The binder covers a patch of a Methylobacterium NlpC/P60 domain-containing protein formed by a largely hydrophobic C-terminal helix and the strands and loops beside it, which carry two aspartates. Two binder helices lie across this surface. All structures and binding effects described here are predicted by computation, and none has been measured at the bench.

Target sequence: MHWSADYIGLPWQVGGLTRDGIACWGLARLVYAECLGIPVPDYAAAVPSLEERAEIAGIFAEATSSSGPWHEVGAADAAEFDILVFRRAGLAHHVGIAIGAGRMLHIDTGQDSCLVDYTAGRWASRLVGVYAHKARILDAVMAA

Starting binder: MRPEDMSYMELAEYALRKFVKDKRVSPEAYQHLRRIVRHDRDKLSQEYLDLYEQLEAVYEAQQ

Residues numbered up to 63 below belong to the binder, and higher numbers to the target. Each candidate is made from, and compared with, the reference, meaning the best design so far.

Candidate 1 puts tryptophan in place of both Tyr8 and Arg35. Tyr8, on the first helix, nestles among target His71, Ala132, His133, Lys134 and Ile137. Arg35, on the second, lies against Val73 and Asp77, hydrogen-bonds to the Asp77 backbone and forms a salt bridge with Asp82. Predicted affinity decreases sharply. No reliable binding arrangement emerges, so the damage cannot be traced to either ring.

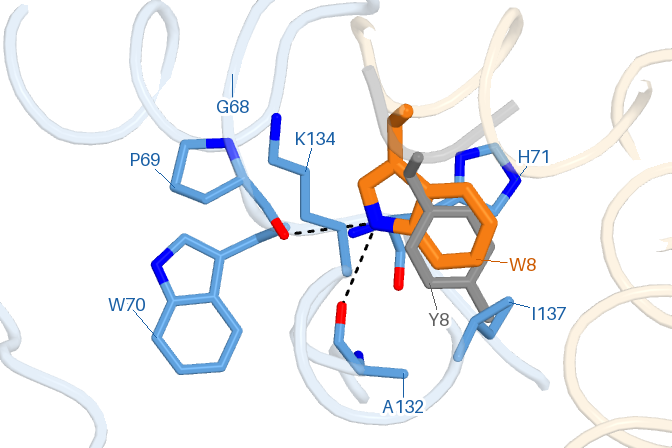
Tryptophan in place of Tyr8 near target His71, Lys134 and Ile137, with the old side chain gray, the new one orange and target residues blue. Throughout, dashed lines are the polar contacts of just the one model drawn; some don't hold up in repeat predictions, and the text doesn't count them.

Candidate 2 alters the same two sets of contacts, with methionine in place of Tyr8 and tyrosine in place of Arg35. This is expected to hurt badly. The binder's placement is again uncertain, plausibly because it gives up both an aromatic anchor and a charge pair.

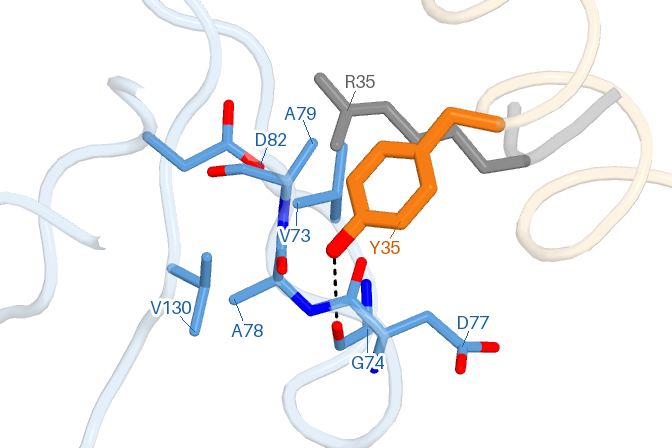
Tyrosine in place of Arg35, near target Val73, Asp77 and Asp82.

Candidate 3 has leucine in place of Lys18, which rests on Val141 and Ala144, and valine in place of Arg35, the partner of Asp82. A large decrease in predicted affinity follows. Leu18 retains only Val141. Val35 still meets Val73 and Asp77 but makes neither of arginine's polar bonds, a likely cost. The salt bridge from binder Glu28 to Arg136 also disappears.

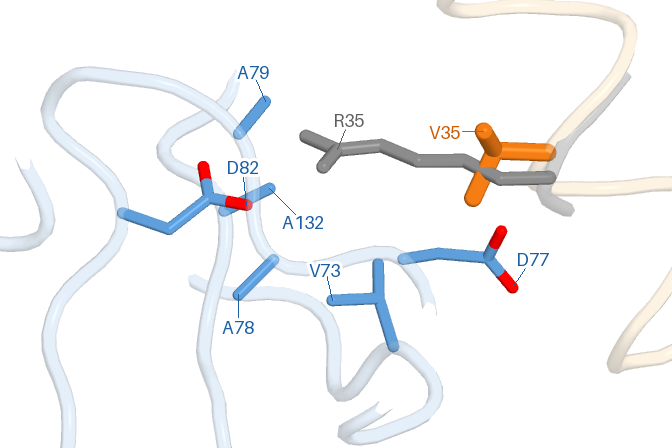
Valine in place of Arg35, beside target Val73, Asp77 and Asp82.

Candidate 4 places tryptophan in place of Ala15, which grazes Ile137 and Val141, and histidine in place of the salt-bridging Arg35. The pair is expected to hurt severely. There is no dependable model of the complex, though tryptophan may crowd the target helix, and histidine lacks arginine's reach.

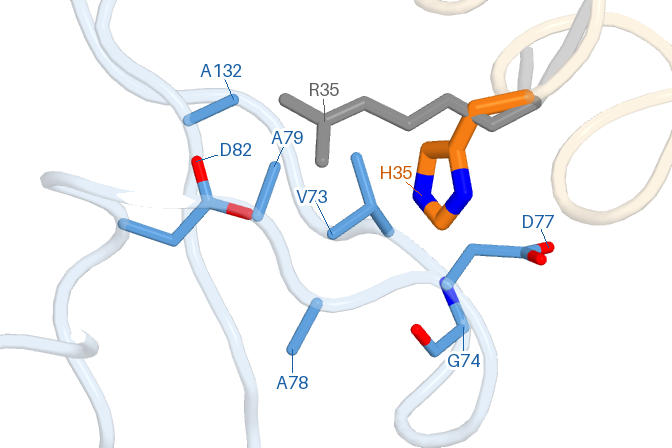
Histidine in place of Arg35, laid onto the reference's pose near target Val73, Asp77 and Asp82.

Candidate 5 carries tyrosine in place of Phe19, which sits against Ala140 and Val141, and asparagine in place of Ile36, which brushes Ile137. Predicted affinity falls steeply. Tyr19 exchanges its packing for a hydrogen bond to the Ala140 backbone, Asn36 only skims His71 and Ile137, and binder Arg38 stops packing against Asp77. Polar groups probably suit this greasy surface poorly.

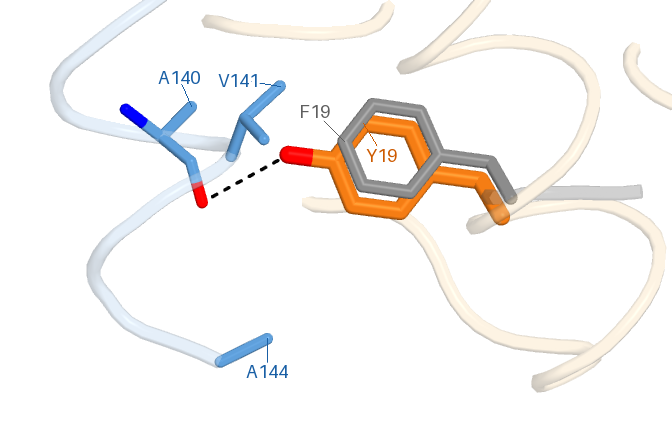
Tyrosine in place of Phe19, by target Ala140, Val141 and Ala144.

Candidate 6 repeats tyrosine in place of Phe19, now with arginine in place of Glu4, a loop residue lightly touching Lys134 and Leu138. Predicted affinity decreases. Arg4 stays just as peripheral, while Tyr19 again bonds to the Ala140 backbone. That bond may not repay the lost packing and the cost of stripping water from a hydroxyl.

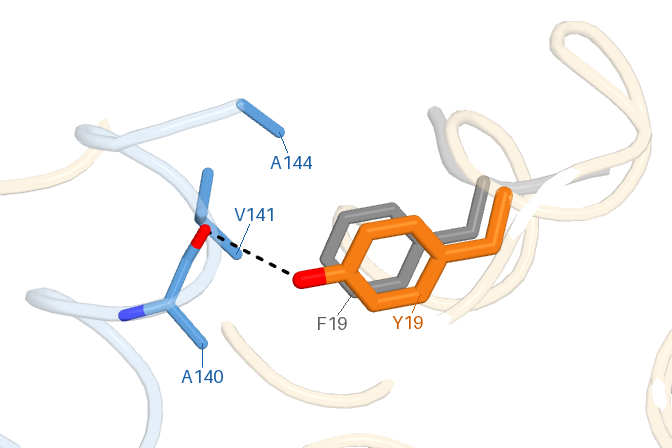
Target Ala140, Val141 and Ala144 around tyrosine in place of Phe19.

Candidate 7 combines valine in place of Ala12, at the fringe of Ile137, with histidine in place of Arg35, which engages both aspartates. These mutations are expected to hurt greatly. The binder finds no trustworthy position, leaving no contacts to explain the result.

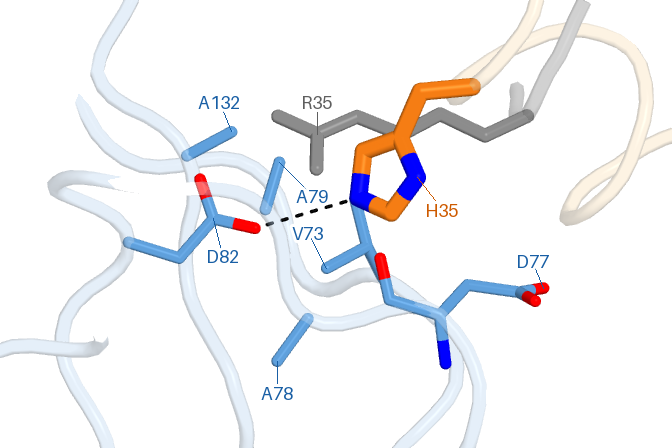
Histidine in place of Arg35, near target Val73, Asp77 and Asp82.

Candidate 8 also has histidine in place of Arg35, along with isoleucine in place of Leu11, which contacts Lys134 and Leu138. The decrease in predicted affinity is large. Ile11 keeps both neighbors and adds Ile137, and several contacts shift elsewhere, but His35 merely leans on Asp77. Being shorter and mostly neutral, histidine probably cannot supply arginine's polar bonds.

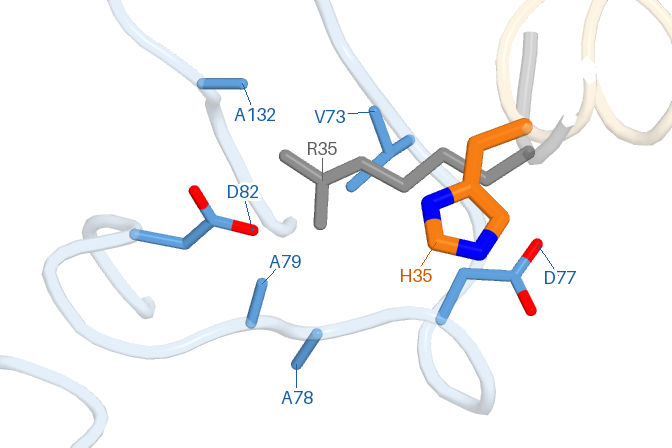
Target Val73, Asp77 and Asp82 with histidine in place of Arg35.

Candidate 9 introduces proline in place of Met1, which has no lasting target contact, and valine in place of Ile36, at the edge of Ile137. Predicted affinity increases, and this becomes the reference, with both mutations carried forward. Neither new residue steadily touches the target, although binder His32 now packs against Ile137. The smaller valine may let the helix settle, but the contacts do not clearly explain the gain.

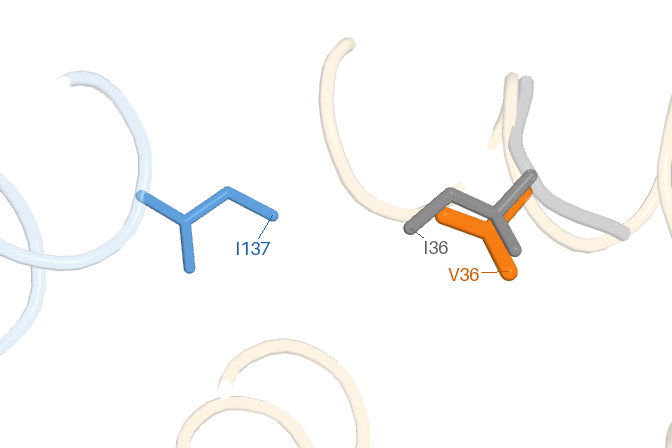
Valine in place of Ile36, near target Ile137.

Candidate 10 has threonine in place of Tyr8, the ring between His71 and Ile137, and alanine in place of His39, which covers Val73 and Gly74. It is expected to hurt considerably. Thr8 holds only His71, Ala39 scarcely reaches the target, and Arg35 loses Val73. Shrinking both side chains likely leaves the interface underfilled.

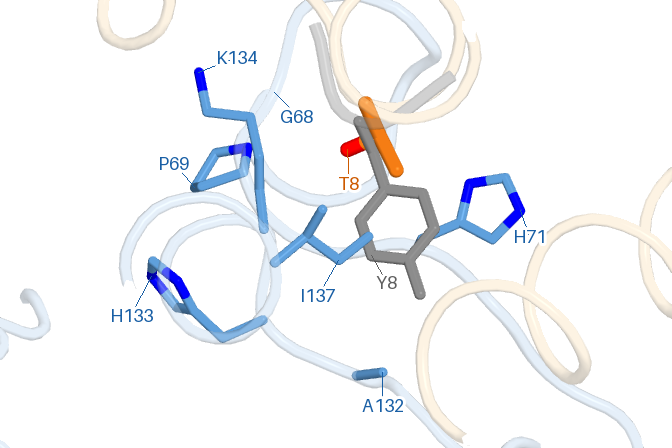
Threonine in place of Tyr8, among target His71, Ala132, Lys134 and Ile137.

Candidate 11 puts tyrosine in place of Lys18, against Val141 and Ala144, and proline in place of Ala29, which just reaches Ala140. Predicted affinity goes down. Tyr18 keeps lysine's neighbors and Pro29 packs against Ala140, so the contacts offer little explanation. Proline, lacking a backbone hydrogen-bond donor, may strain the second helix.

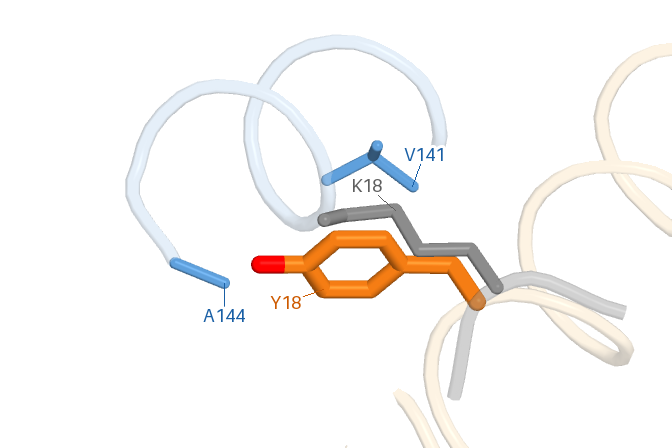
Tyrosine in place of Lys18, beside target Val141 and Ala144.

Candidate 12 brings isoleucine in place of Glu4, which rests on Leu138 in this reference, and tyrosine in place of Ala15, close to Ile137 and Val141. Predicted affinity drops sharply. The Ile4 backbone hydrogen-bonds to Lys134, and Tyr15 spreads over Ile137, Leu138 and Val141. However, binder Tyr14 and Lys18 lose Val141 and Phe19 loses Ala140, suggesting that the ring wedges its neighbors away.

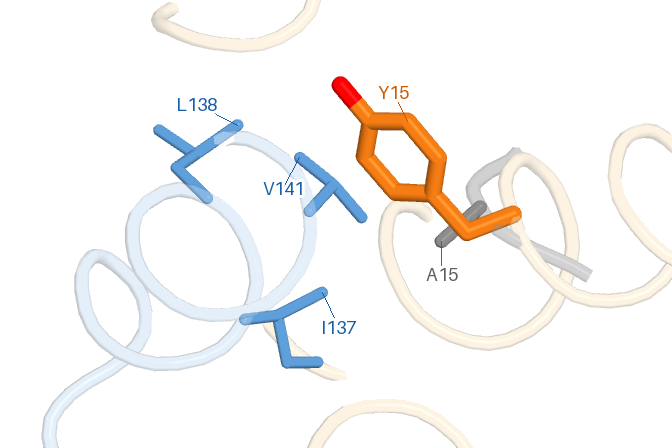
Tyrosine in place of Ala15, with target Ile137, Leu138 and Val141.

Candidate 13 has lysine in place of Glu28, the salt-bridge partner of Arg136, and tyrosine in place of His32, which contacts Ile137. Predicted affinity is essentially unchanged, and the reference stays. Lys28 brings a positive charge near Arg136, while Tyr32 covers Arg136, Ile137 and Ala140. Broader packing may offset the repulsion, or the salt bridge may matter little.

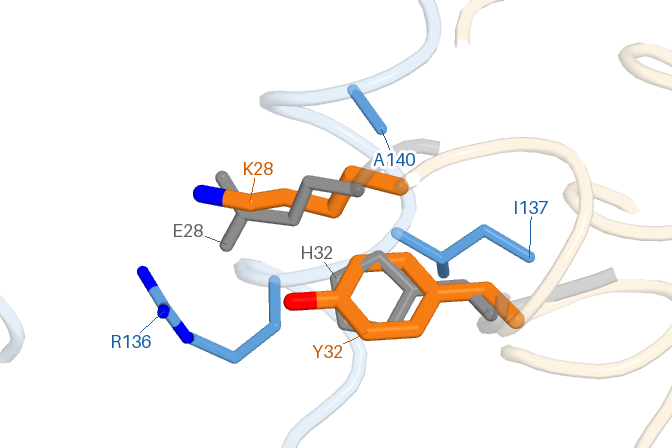
Tyrosine in place of His32 and lysine in place of Glu28, near target Arg136, Ile137 and Ala140.

Candidate 14 uses methionine in place of Glu4, next to Leu138, and leucine in place of Ala29, in faint contact with Ala140. The combination is expected neither to help nor to hurt, and is not kept. The Met4 backbone bonds to Lys134. Leu29 gains Ile137 and Ala140 as His32 and Phe19 respectively lose them, so packing seems merely redistributed.

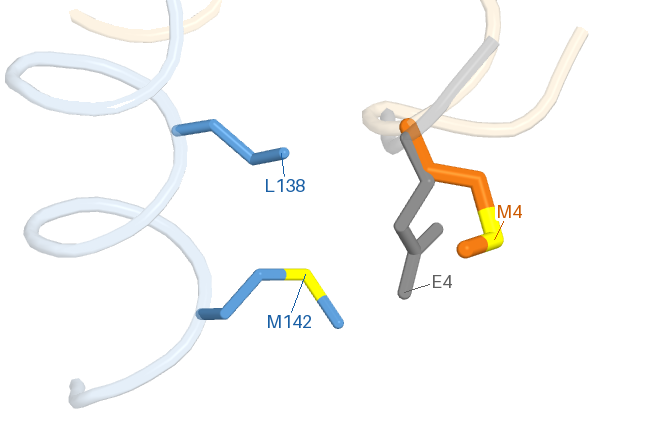
Methionine in place of Glu4, near target Leu138 and Met142.

Candidate 15 sets glycine in place of Glu4, the neighbor of Leu138, and serine in place of Arg38, which packs and forms a salt bridge with Asp77. This is expected to hurt. The Gly4 backbone hydrogen-bonds to Lys134, and Ser38 to Asp77. Glycine may loosen the loop, or serine may be too small a substitute.

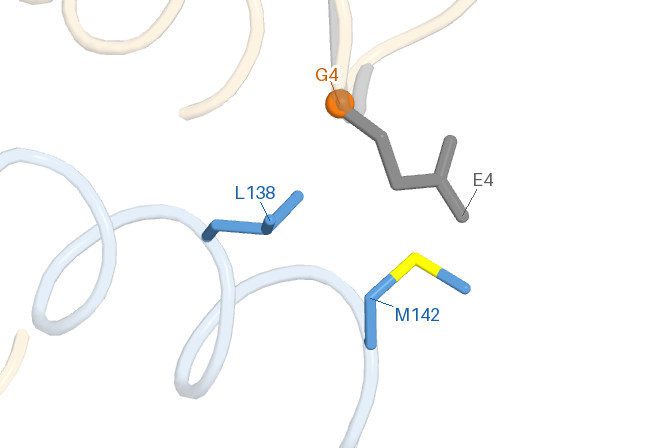
Glycine in place of Glu4, near target Leu138 and Met142.

Candidate 16 has isoleucine in place of both Arg35 and Arg38, which pair with Asp82 and Asp77 respectively. Predicted affinity decreases greatly. No convincing complex forms in the model, plausibly because hydrocarbon side chains leave the acidic patch without partners.

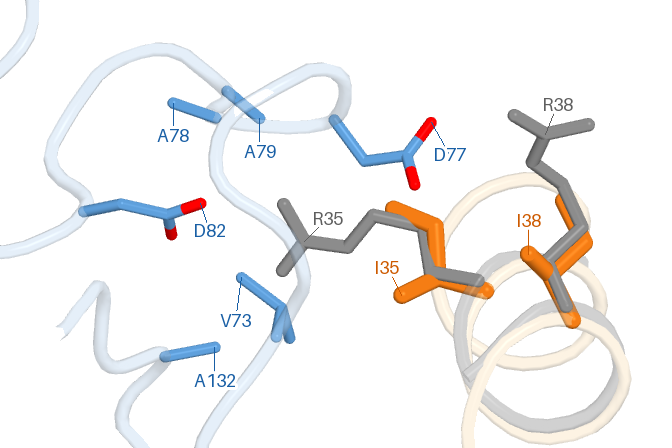
Isoleucine in place of Arg35 and Arg38, by target Val73, Asp77 and Asp82.

Candidate 17 pairs valine in place of Glu4, on Leu138, with tryptophan in place of Tyr8, in the pocket lined by His71 and Ala132 to Lys134. It is expected to hurt badly. Val4 preserves the Leu138 contact. Trp8 reaches Trp70 and hydrogen-bonds to the Ala132 backbone, but no longer packs against Ala132 or His133. With Arg35 intact this time, a poor fit of the larger ring seems likely.

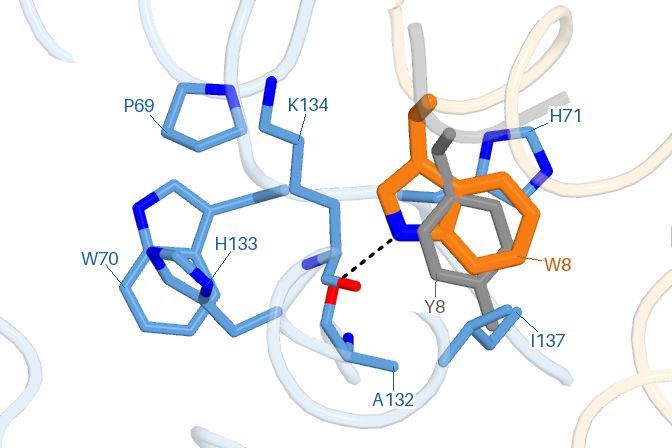
Tryptophan in place of Tyr8, among target Trp70, His71, Ala132 and His133.

Candidate 18 puts aspartate in place of His32, against Ile137, and phenylalanine in place of Arg35, by the two aspartates. Predicted affinity declines steeply, and the binder cannot be placed with confidence. Setting a charge by a hydrophobic residue and a nonpolar ring by acids probably mismatches both sites.

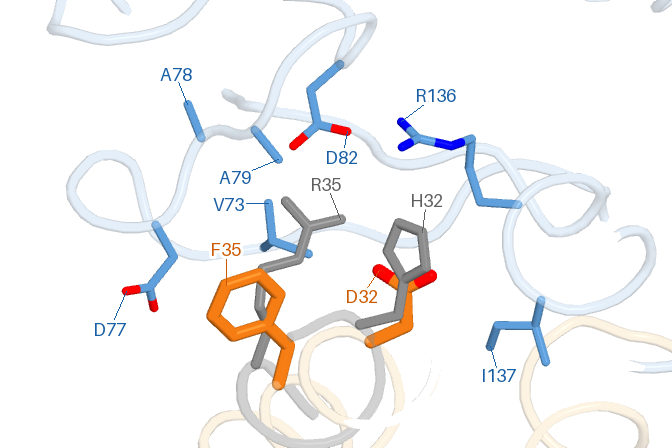
Phenylalanine in place of Arg35 and aspartate in place of His32, near target Asp77, Asp82, Arg136 and Ile137.

Candidate 19 has tryptophan in place of Tyr14, which lies on Val141, and asparagine in place of Arg38, the salt-bridge partner of Asp77. These mutations are expected to help, and both enter the reference. Trp14 packs against Met142, and Asn38 hydrogen-bonds to Asp77. Binder Ala15, Glu28 and His32 gain packing contacts, while Leu11, Lys18 and Phe19 give some up. The helices may seat better, though neither mutation can be credited alone.

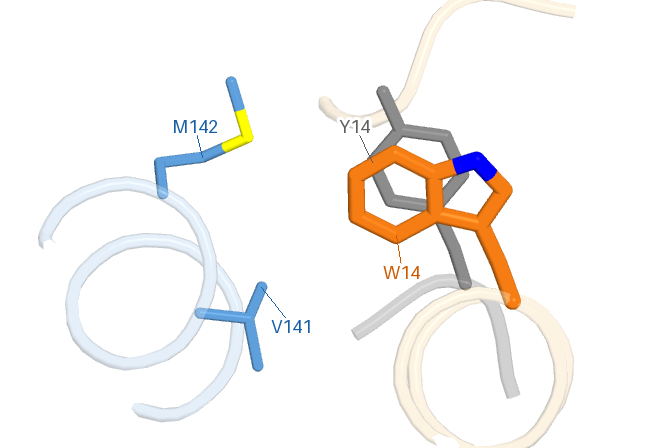
Tryptophan in place of Tyr14, beside target Val141 and Met142.

Candidate 19 is the best design overall. It carries Pro1, Trp14, Val36 and Asn38, its modelled interface is confident, and its predicted affinity is far above that of the starting binder.

Final binder: PRPEDMSYMELAEWALRKFVKDKRVSPEAYQHLRRVVNHDRDKLSQEYLDLYEQLEAVYEAQQ

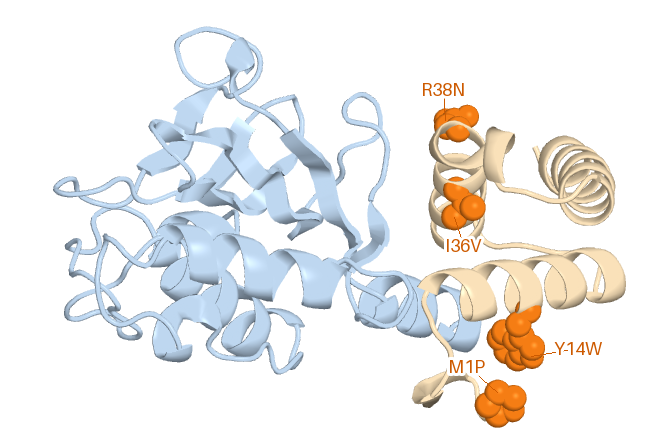
The whole final complex, with the target pale blue, the binder pale orange and side chains that differ from the start as orange spheres.

Against this target, the predictions favor tyrosine at binder position 8, fitted between His71 and Ile137, and arginine at 35, reaching Asp82 and the Asp77 backbone. Every candidate replacing either fares far worse, although each also carries a second mutation. Along the target helix, they favor hydrophobic side chains of matched size: leucine at 11, tryptophan at 14, a small alanine at 15 and phenylalanine at 19, with valine at 36 just off the interface. Near Asp77, a neutral hydrogen-bonding asparagine serves at 38, in a design where binder Arg34 supplies a salt bridge, and His39 covers Val73. Positions 28, 29 and 32 appear to allow some variation. The predictions argue against bulk at 15, polar groups at 19 or 36, proline within the second helix, and trading the polar bonds of Arg35 for packing alone.